Biochemist: How does a small protein grip a site that mixes greasy side chains, charges of both signs and a strand's polar backbone? The target is a Flavobacteriaceae 3-hydroxymyristoyl/3-hydroxydecanoyl-(acyl carrier protein) dehydratase.

Its sequence is: MLMVTKIIDLNKETVTTEFKVTEDCIFVKDNNFTESGIIENAAQSCSAIVGQDFFAADDLEGEGNSVIGFISGIKRANIFLLPRTGDTLTTKAKLLSNYSSGNFSICTMECKIYTEKELVADCILNFLIQEV

The starting 89-residue minibinder is: ETYREIFTLDGLRFLIRYTPYGAIAVPIDYEEDENILAVYVRIDPETKRILSVLIITKDGKEIVTDEVHTAEELKEFLRKHGVTFDFDR

Predicted starting complex, target first:
């Protein structure tokens, strides 16, 4: 289930994505894209920053490297409006910090989501990354 | 098929993920001491009872309990271990 249509720009510390809200999206209710959908779009956009370091060895399918990454918390989640069906979301995420100890890493990401030029949401996500 | 959604329990907000073995939740809008790596809460989404809590610290320690079942108990347990929700309820 993808809540990202297109990655516009990606480097080691930032990502910009677009997402077209379509009526068949599971997070659409009464033509509104729900808060859960907004958070999922943020999570998937941020994961692009995290994932690129673990797939730098050209592991196209993610197999062969035993790395598990998942959200460990949302420090802040401010949702200012709900997008509607037909809107295009632009999500900009930035790596704020990266802490590593042993086989664990935690990445803190700032994420801002827009429709047109209106701010939809901003949040701060923590990702826990574990080598298995 | 698994998905994530916002789940609210007595004013506390979580990002929850459904698995065959229960719902796994992480807190939304919280503060943590510098030594805390992650907090995971297992919840029965039908009864809305907390089943277990796992706190992982940066030095690799795991703090686990299956004796926390309510939101008030969770707030107290987390505060004891350096995690607080940002809003008063």
């Amino acid at each position: 289930m993808l809540m990202v249509t297109k990655i516009i720009d990606l480097n080691k510390e930032t990502v910009t994505t677009e997402f077209k809200v379509t009526e068949d999206c599971i997070f659409v209710k009464d033509n509104n894209f729900t808060e859960s959908g907004i958070i999922e779009n943020a999570a998937q956009s941020c994961s692009a920053i995290v994932g690129q370091d673990f797939f730098a060895a050209d592991d196209l399918e993610g197999e062969g490297n035993s790395v598990i990454g998942f959200i460990s918390g949302i420090k802040r989640a401010n949702i200012f409006l709900l997008p509607r069906t037909g809107d295009t979301l632009t999500t900009k995420a930035k790596l704020l910090s990266n802490y590593s100890s042993g086989n664990f890493s935690i990445c803190t990401m700032e994420c801002k989501i827009y429709t047109e030029k209106e701010l939809v949401a901003d949040c701060i996500l923590n990702f826990l990354i574990q080598e298995v | 098929e698994t998905y994530r959604e916002i789940f609210t329990l007595d004013g506390l907000r979580f990002l929850i993920r459904y698995t065959p073995y229960g719902a796994i939740a992480v807190p939304i809008d919280y503060e943590e001491d510098e030594n805390i790596l992650a907090v995971y809460v297992r919840i029965d989404p039908e009864t809305k009872r907390i089943l277990s809590v796992l706190i992982i610290t940066k030095d690799g320690k795991e703090i686990v309990t299956d004796e926390v079942h309510t939101a008030e108990e969770l707030k107290e347990f987390l505060r004891k271990h350096g995690v607080t929700f940002d809003f008063d309820r």

Structural biologist: Every structure and outcome here is computed, with each predicted interface judged by calculation rather than measured. Each variant makes swaps in the incumbent, the best binder so far.

Biochemist: What about T to S at position 2 and R to Y at position 4?

Structural biologist: Binder T2 has no steady contact, while R4 forms a salt bridge with target E40 and rests against I71. Predicted binding is much weaker. No reliable pose emerges, possibly because tyrosine cannot replace the positive charge.

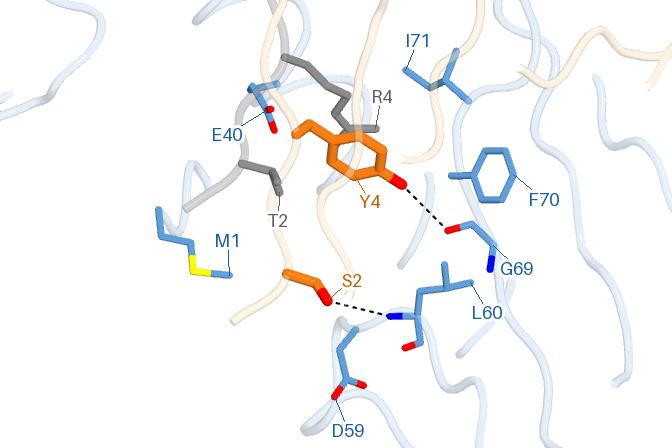
R to Y at position 4 and T to S at position 2 near target E40 and I71, with old side chains gray, new ones orange and target residues blue. The close-ups each come from a single predicted structure, whose polar contacts are dashed; the discussion ignores those that don't recur across predictions.

Biochemist: And Y to F at position 3 with I to R at position 6?

Structural biologist: Binder Y3 makes no lasting contact; I6 nestles against target E35, S36 and I39, its backbone hydrogen-bonding to S36. The calculation strongly disfavors this variant and cannot place it confidently. Arginine may fit that snug spot poorly.

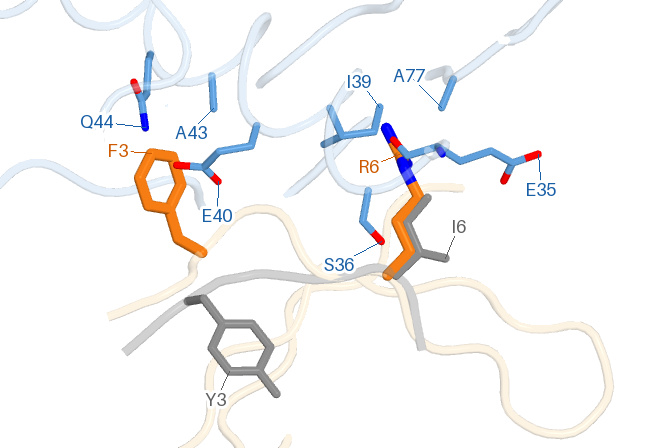
I to R at position 6 and Y to F at position 3, overlaid on the incumbent's pose near target E35, S36 and I39.

Biochemist: L to M at position 15, V to H at position 26 and Y to I at position 30?

Structural biologist: Binder L15 touches target I39, I71 and I74, and V26 lies along target I71 to G73. Binder Y30 covers target G73 to K75, pairing backbones with K75 and hydrogen-bonding to N126. The variant badly underperforms in silico. Its pose is uncertain, and no single swap can be blamed.

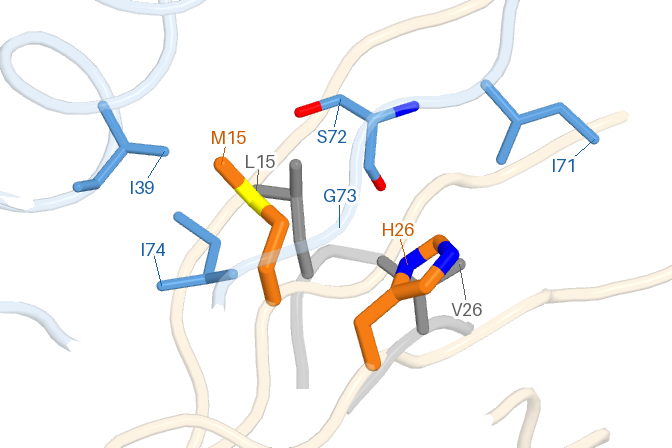
V to H at position 26 and L to M at position 15, near target I39, I71 and I74.

Biochemist: How about E to F at position 1, E to L at position 32 and Y to I at position 40?

Structural biologist: Binder E1 has no regular partner, E32 pairs with target K75 and hydrogen-bonds to N126, and binder Y40 touches target S72 and L128. The predicted effect is negative. Binder I40 meets target F70, binder L37 trades target L128 for Y99, and L32 holds nothing. Losing the glutamate's polar links is a plausible cause.

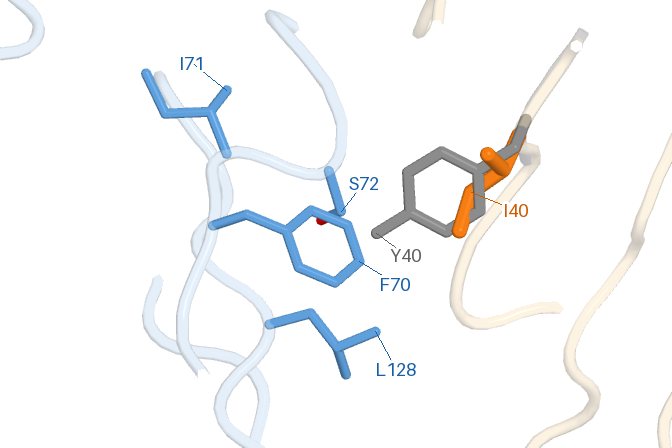
Y to I at position 40, near target F70, S72 and L128.

Biochemist: R to F at position 4 with L to V at position 15?

Structural biologist: These replace the arginine paired with target E40 and the leucine among the target's isoleucines. By the model, this variant is far less likely to bind. It finds no dependable pose, perhaps through lost charge and thinner packing together.

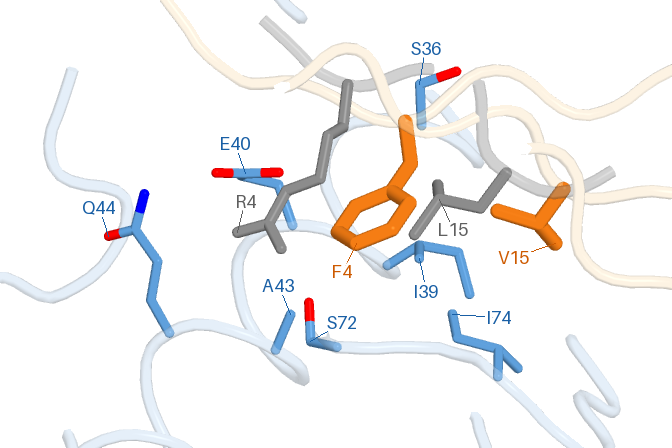
R to F at position 4 and L to V at position 15, near target I39, E40 and I74.

Biochemist: What of T to S at position 2 with Y to F at position 40?

Structural biologist: Binder T2 is unengaged, and Y40 leans on target S72 and L128. Predicted binding is stronger, making this the incumbent. Binder S2 stays unengaged and F40 meets target F70, while V26 loses target I71 and Y30 its hydrogen bond to target N126. A nonpolar ring may suit F70, though neither swap is isolated.

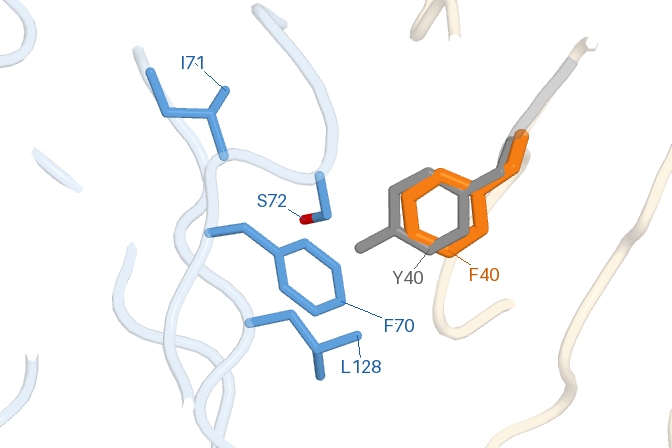
Y to F at position 40, near target F70, S72 and L128.

Biochemist: R to E at position 4 and V to H at position 26?

Structural biologist: Binder R4 pairs with target E40, and V26 sits against target S72 and G73. The predicted effect is strongly negative, with no trustworthy placement. Glutamate probably repels E40, and histidine may crowd the strand.

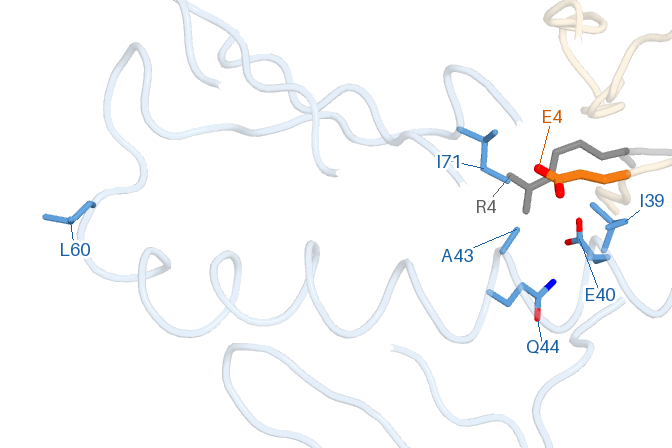
R to E at position 4, near target E40 and I71.

Biochemist: And E to D at position 5, K to M at position 58 and R to K at position 79?

Structural biologist: Binder E5 grazes target S36, K58 touches target Y99 with a backbone hydrogen bond to S101, and binder R79 has no steady partner. The calculation favors this variant, which becomes the incumbent. Binder D5 hydrogen-bonds to S36, M58 keeps only Y99, and K79 remains uninvolved. The shorter acid may meet the serine better, but the credit cannot be apportioned.

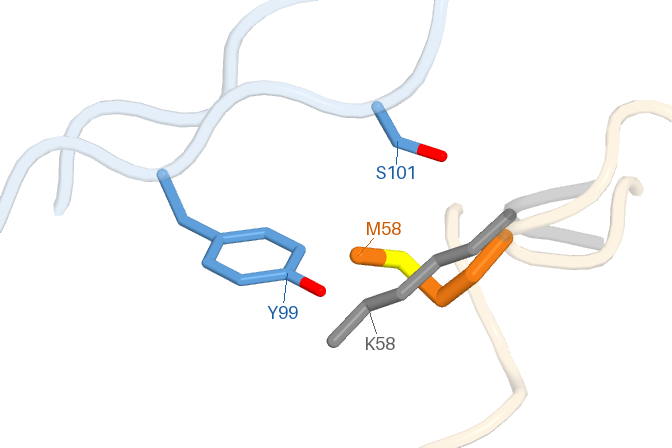
K to M at position 58, near target Y99 and S101.

Biochemist: I to V at position 28 with D to G at position 29?

Structural biologist: Binder I28 touches target I74; D29 pairs backbones with I74 and hydrogen-bonds to target A77's backbone. The variant underperforms in silico. The I74 contacts survive, but the A77 bond goes, as do binder E32's salt bridge and I6's contact with target E35. Binder Y3 gains target M1. Glycine may loosen the loop.

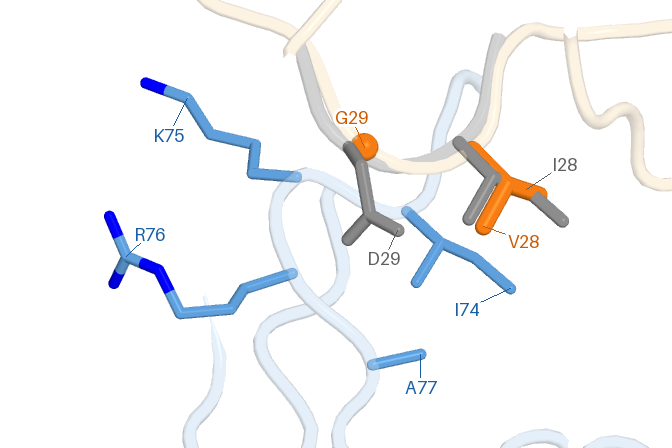
D to G at position 29 and I to V at position 28, near target I74 and A77.

Biochemist: What about I to F at position 28 and L to F at position 37?

Structural biologist: Binder I28 rests on target I74, and L37 on target I106 and L128. Predicted binding is far weaker. The rings add target A77 and F104 respectively, while binder D29 loses its A77 bond. The added bulk may disturb the fit.

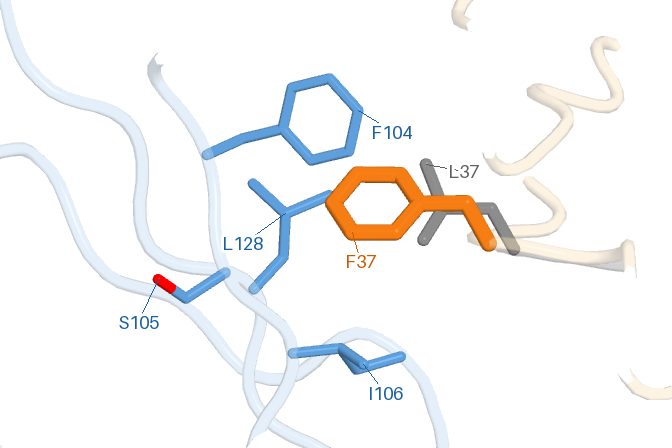
L to F at position 37, near target F104, I106 and L128.

Biochemist: L to W at position 15 and D to I at position 86?

Structural biologist: Binder L15 contacts target I39, I71 and I74; binder D86 has no stable contact. This variant outperforms in silico and becomes the incumbent. Binder W15 keeps those isoleucines and reaches target S36 and E40, while binder I86 meets target R76 and F40 adds target S72. Tryptophan plausibly fills the space between helix and strand better, though I86 may contribute.

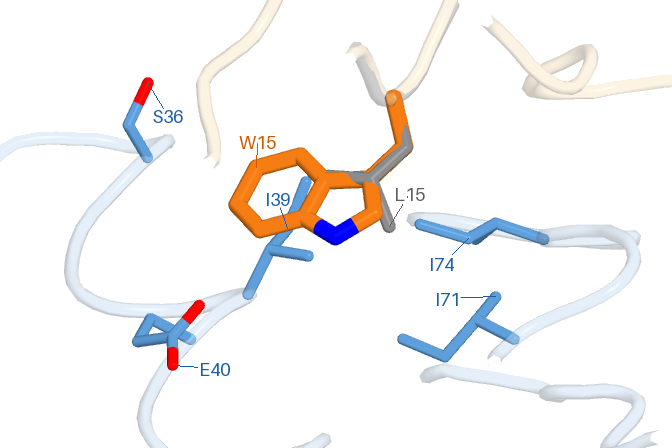
L to W at position 15, near target S36, I39, E40, I71 and I74.

Biochemist: R to I at position 4, Y to T at position 30 and R to N at position 89?

Structural biologist: Binder R4 holds target E40, Y30 lies along target G73 to K75 with backbone bonds to K75 and R76, and binder R89 is unengaged. The variant is heavily disfavored by the calculation. No convincing pose appears, perhaps because both the salt bridge and the ring are gone.

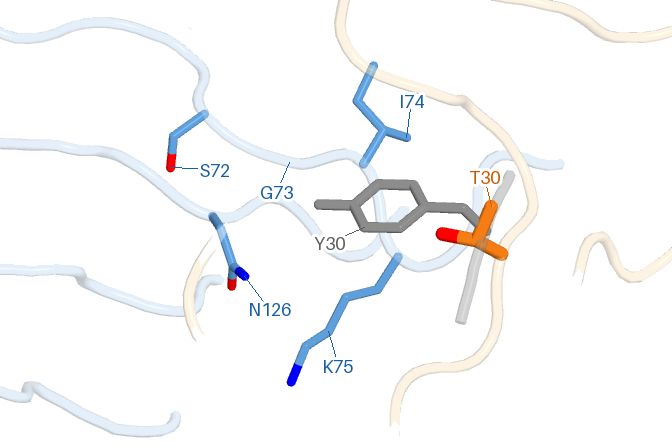
Y to T at position 30, near target G73, I74 and K75.

Biochemist: How about D to N at position 5 with D to K at position 29?

Structural biologist: Binder D5 bonds to target S36, and D29 to the backbone of target I74 and A77. The predicted effect is sharply negative. Binder N5 and K29 make only backbone bonds, to S36 and I74. Binder R4 loses target E40 and I6 loses S36, though Y3 gains target I26. The aspartates may help align the interface.

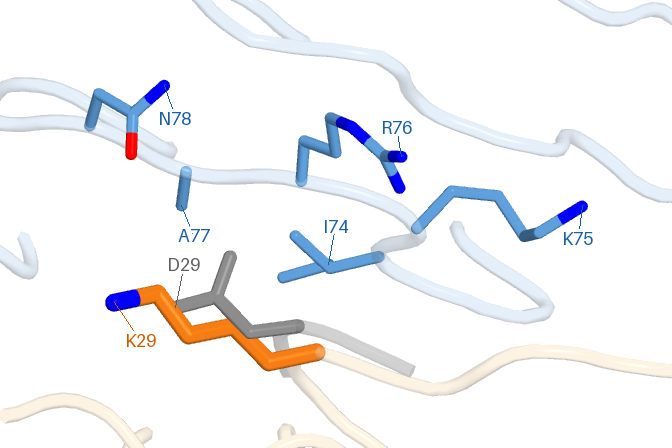
D to K at position 29, near target I74, R76 and A77.

Biochemist: V to F at position 26 and P to L at position 27?

Structural biologist: Binder V26 abuts target S72 and G73, and binder P27 pairs backbones with target I74. Binding is much less likely, by the model, and the pose is unresolved. A bulky ring may hold the strands apart, or proline's rigidity may be missed.

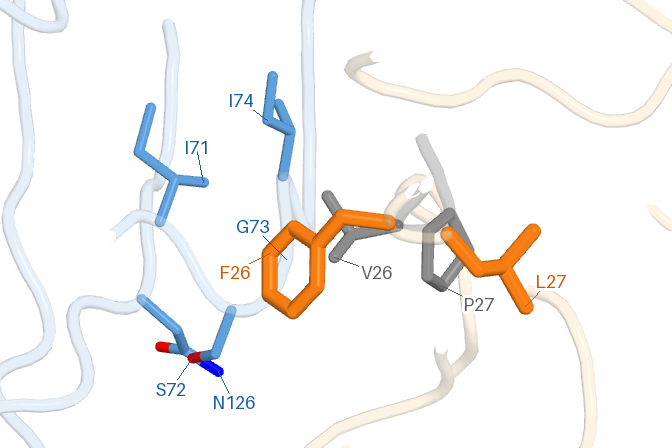
V to F at position 26 and P to L at position 27, overlaid on the incumbent's pose near target S72, G73 and I74.

Biochemist: P to F at position 27, D to Y at position 29 and R to W at position 89?

Structural biologist: Binder P27 and D29 bond to target I74, D29 also to target A77, and R89 has no steady partner. Predicted binding is much weaker. The pose shifts, keeping the I74 bonds. Binder Y29 gains target K75 and R76, and binder W89 brushes target E35 and S36. Other contacts form too, but binder R4 loses target E40, D5 loses S36 and I6 loses E35, which probably outweighs the gains.

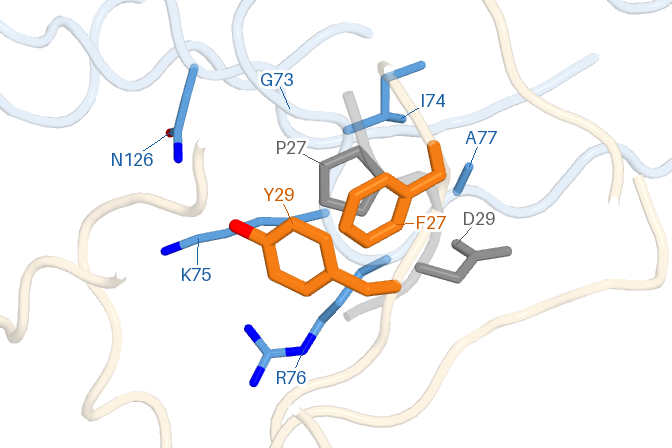
D to Y at position 29 and P to F at position 27, near target I74, K75 and R76.

Biochemist: And D to L at position 5, E to L at position 31 and R to L at position 89?

Structural biologist: Binder D5 bonds to target S36, E31 forms a salt bridge with target R76, and R89 is uninvolved. The variant greatly underperforms in silico and has no reliable pose. Presumably leucine cannot satisfy those polar partners.

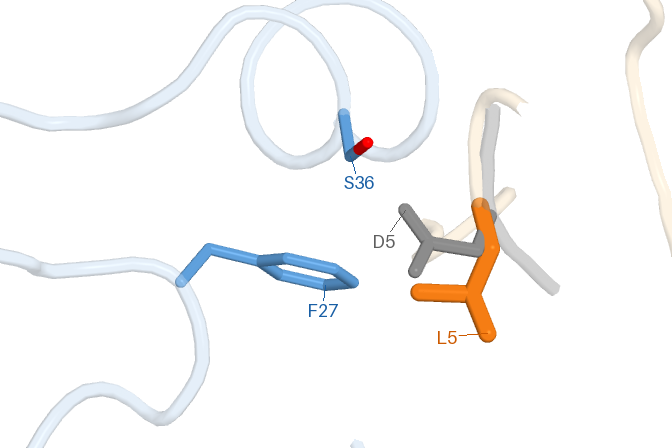
D to L at position 5, overlaid on the incumbent's pose near target F27 and S36.

Biochemist: W to L at position 15 with V to H at position 26?

Structural biologist: Binder W15 spans the target's helix and strand, and V26 touches target S72 and G73. The calculation strongly disfavors the pair. Binder L15 reaches only target I71 and I74; binder H26 touches target F70 and S72, bonding to the latter's backbone. Among other changes, binder E32 loses its salt bridge and F40 loses S72. Reduced packing and a larger, polar residue at position 26 may both hurt.

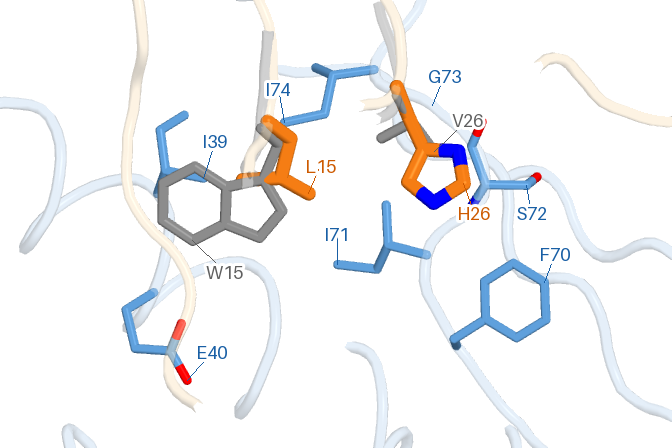
W to L at position 15 and V to H at position 26, near target F70, I71, S72 and I74.

Biochemist: W to L at position 15 with F to Y at position 40?

Structural biologist: Binder W15 touches target S36, I39, E40, I71 and I74, and binder F40 touches target F70 and S72. Predicted binding is weaker. Binder L15 keeps just the isoleucines and Y40 only skims target F70, S72 and L128, although binder R4 regains I71. Looser packing at either position could explain it.

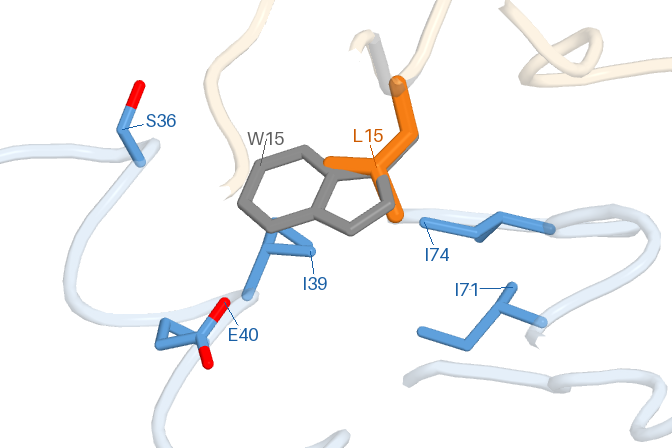
W to L at position 15, near target S36, I39, E40, I71 and I74.

Biochemist: Where does that leave the incumbent?

Structural biologist: The best design overall carries S2, D5, W15, F40, M58, K79 and I86. Its modelled interface is confident, and its predicted binding is far stronger than the starting design's.

Its sequence is: ESYRDIFTLDGLRFWIRYTPYGAIAVPIDYEEDENILAVFVRIDPETKRILSVLIITMDGKEIVTDEVHTAEELKEFLKKHGVTFIFDR

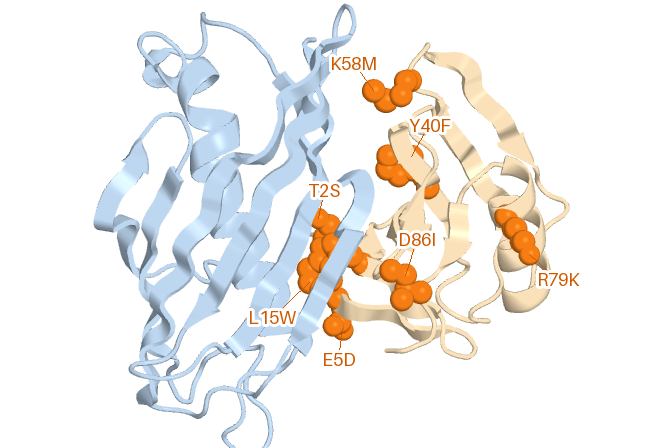
The whole final complex, with the target pale blue, the binder pale orange and side chains that differ from the start as orange spheres.

Biochemist: So what does this target want from a binder?

Structural biologist: The predictions favor backbone pairing of binder P27, D29 and Y30 with the target strand from I74 to A77. Around it, they favor a large aromatic at position 15 between target I39, I71 and I74, a nonpolar ring at 40 beside target F70, tyrosine at 30, compact valine at 26, and aliphatic side chains at 6, 28 and 37.

They also favor matched charges: binder R4 and R13 against target E40 and E35, and binder E31 and E32 against target R76 and K75. Aspartates at positions 5 and 29 supply hydrogen bonds to target S36 and A77.

Because the swaps come in groups, rules for single positions remain inferences. Still, the predictions argue against removing the positive charge at 4, putting one at 6, enlarging 26, replacing D29 or Y30, adding rings at 28 and 37 together, or trading the interface's acids for leucine.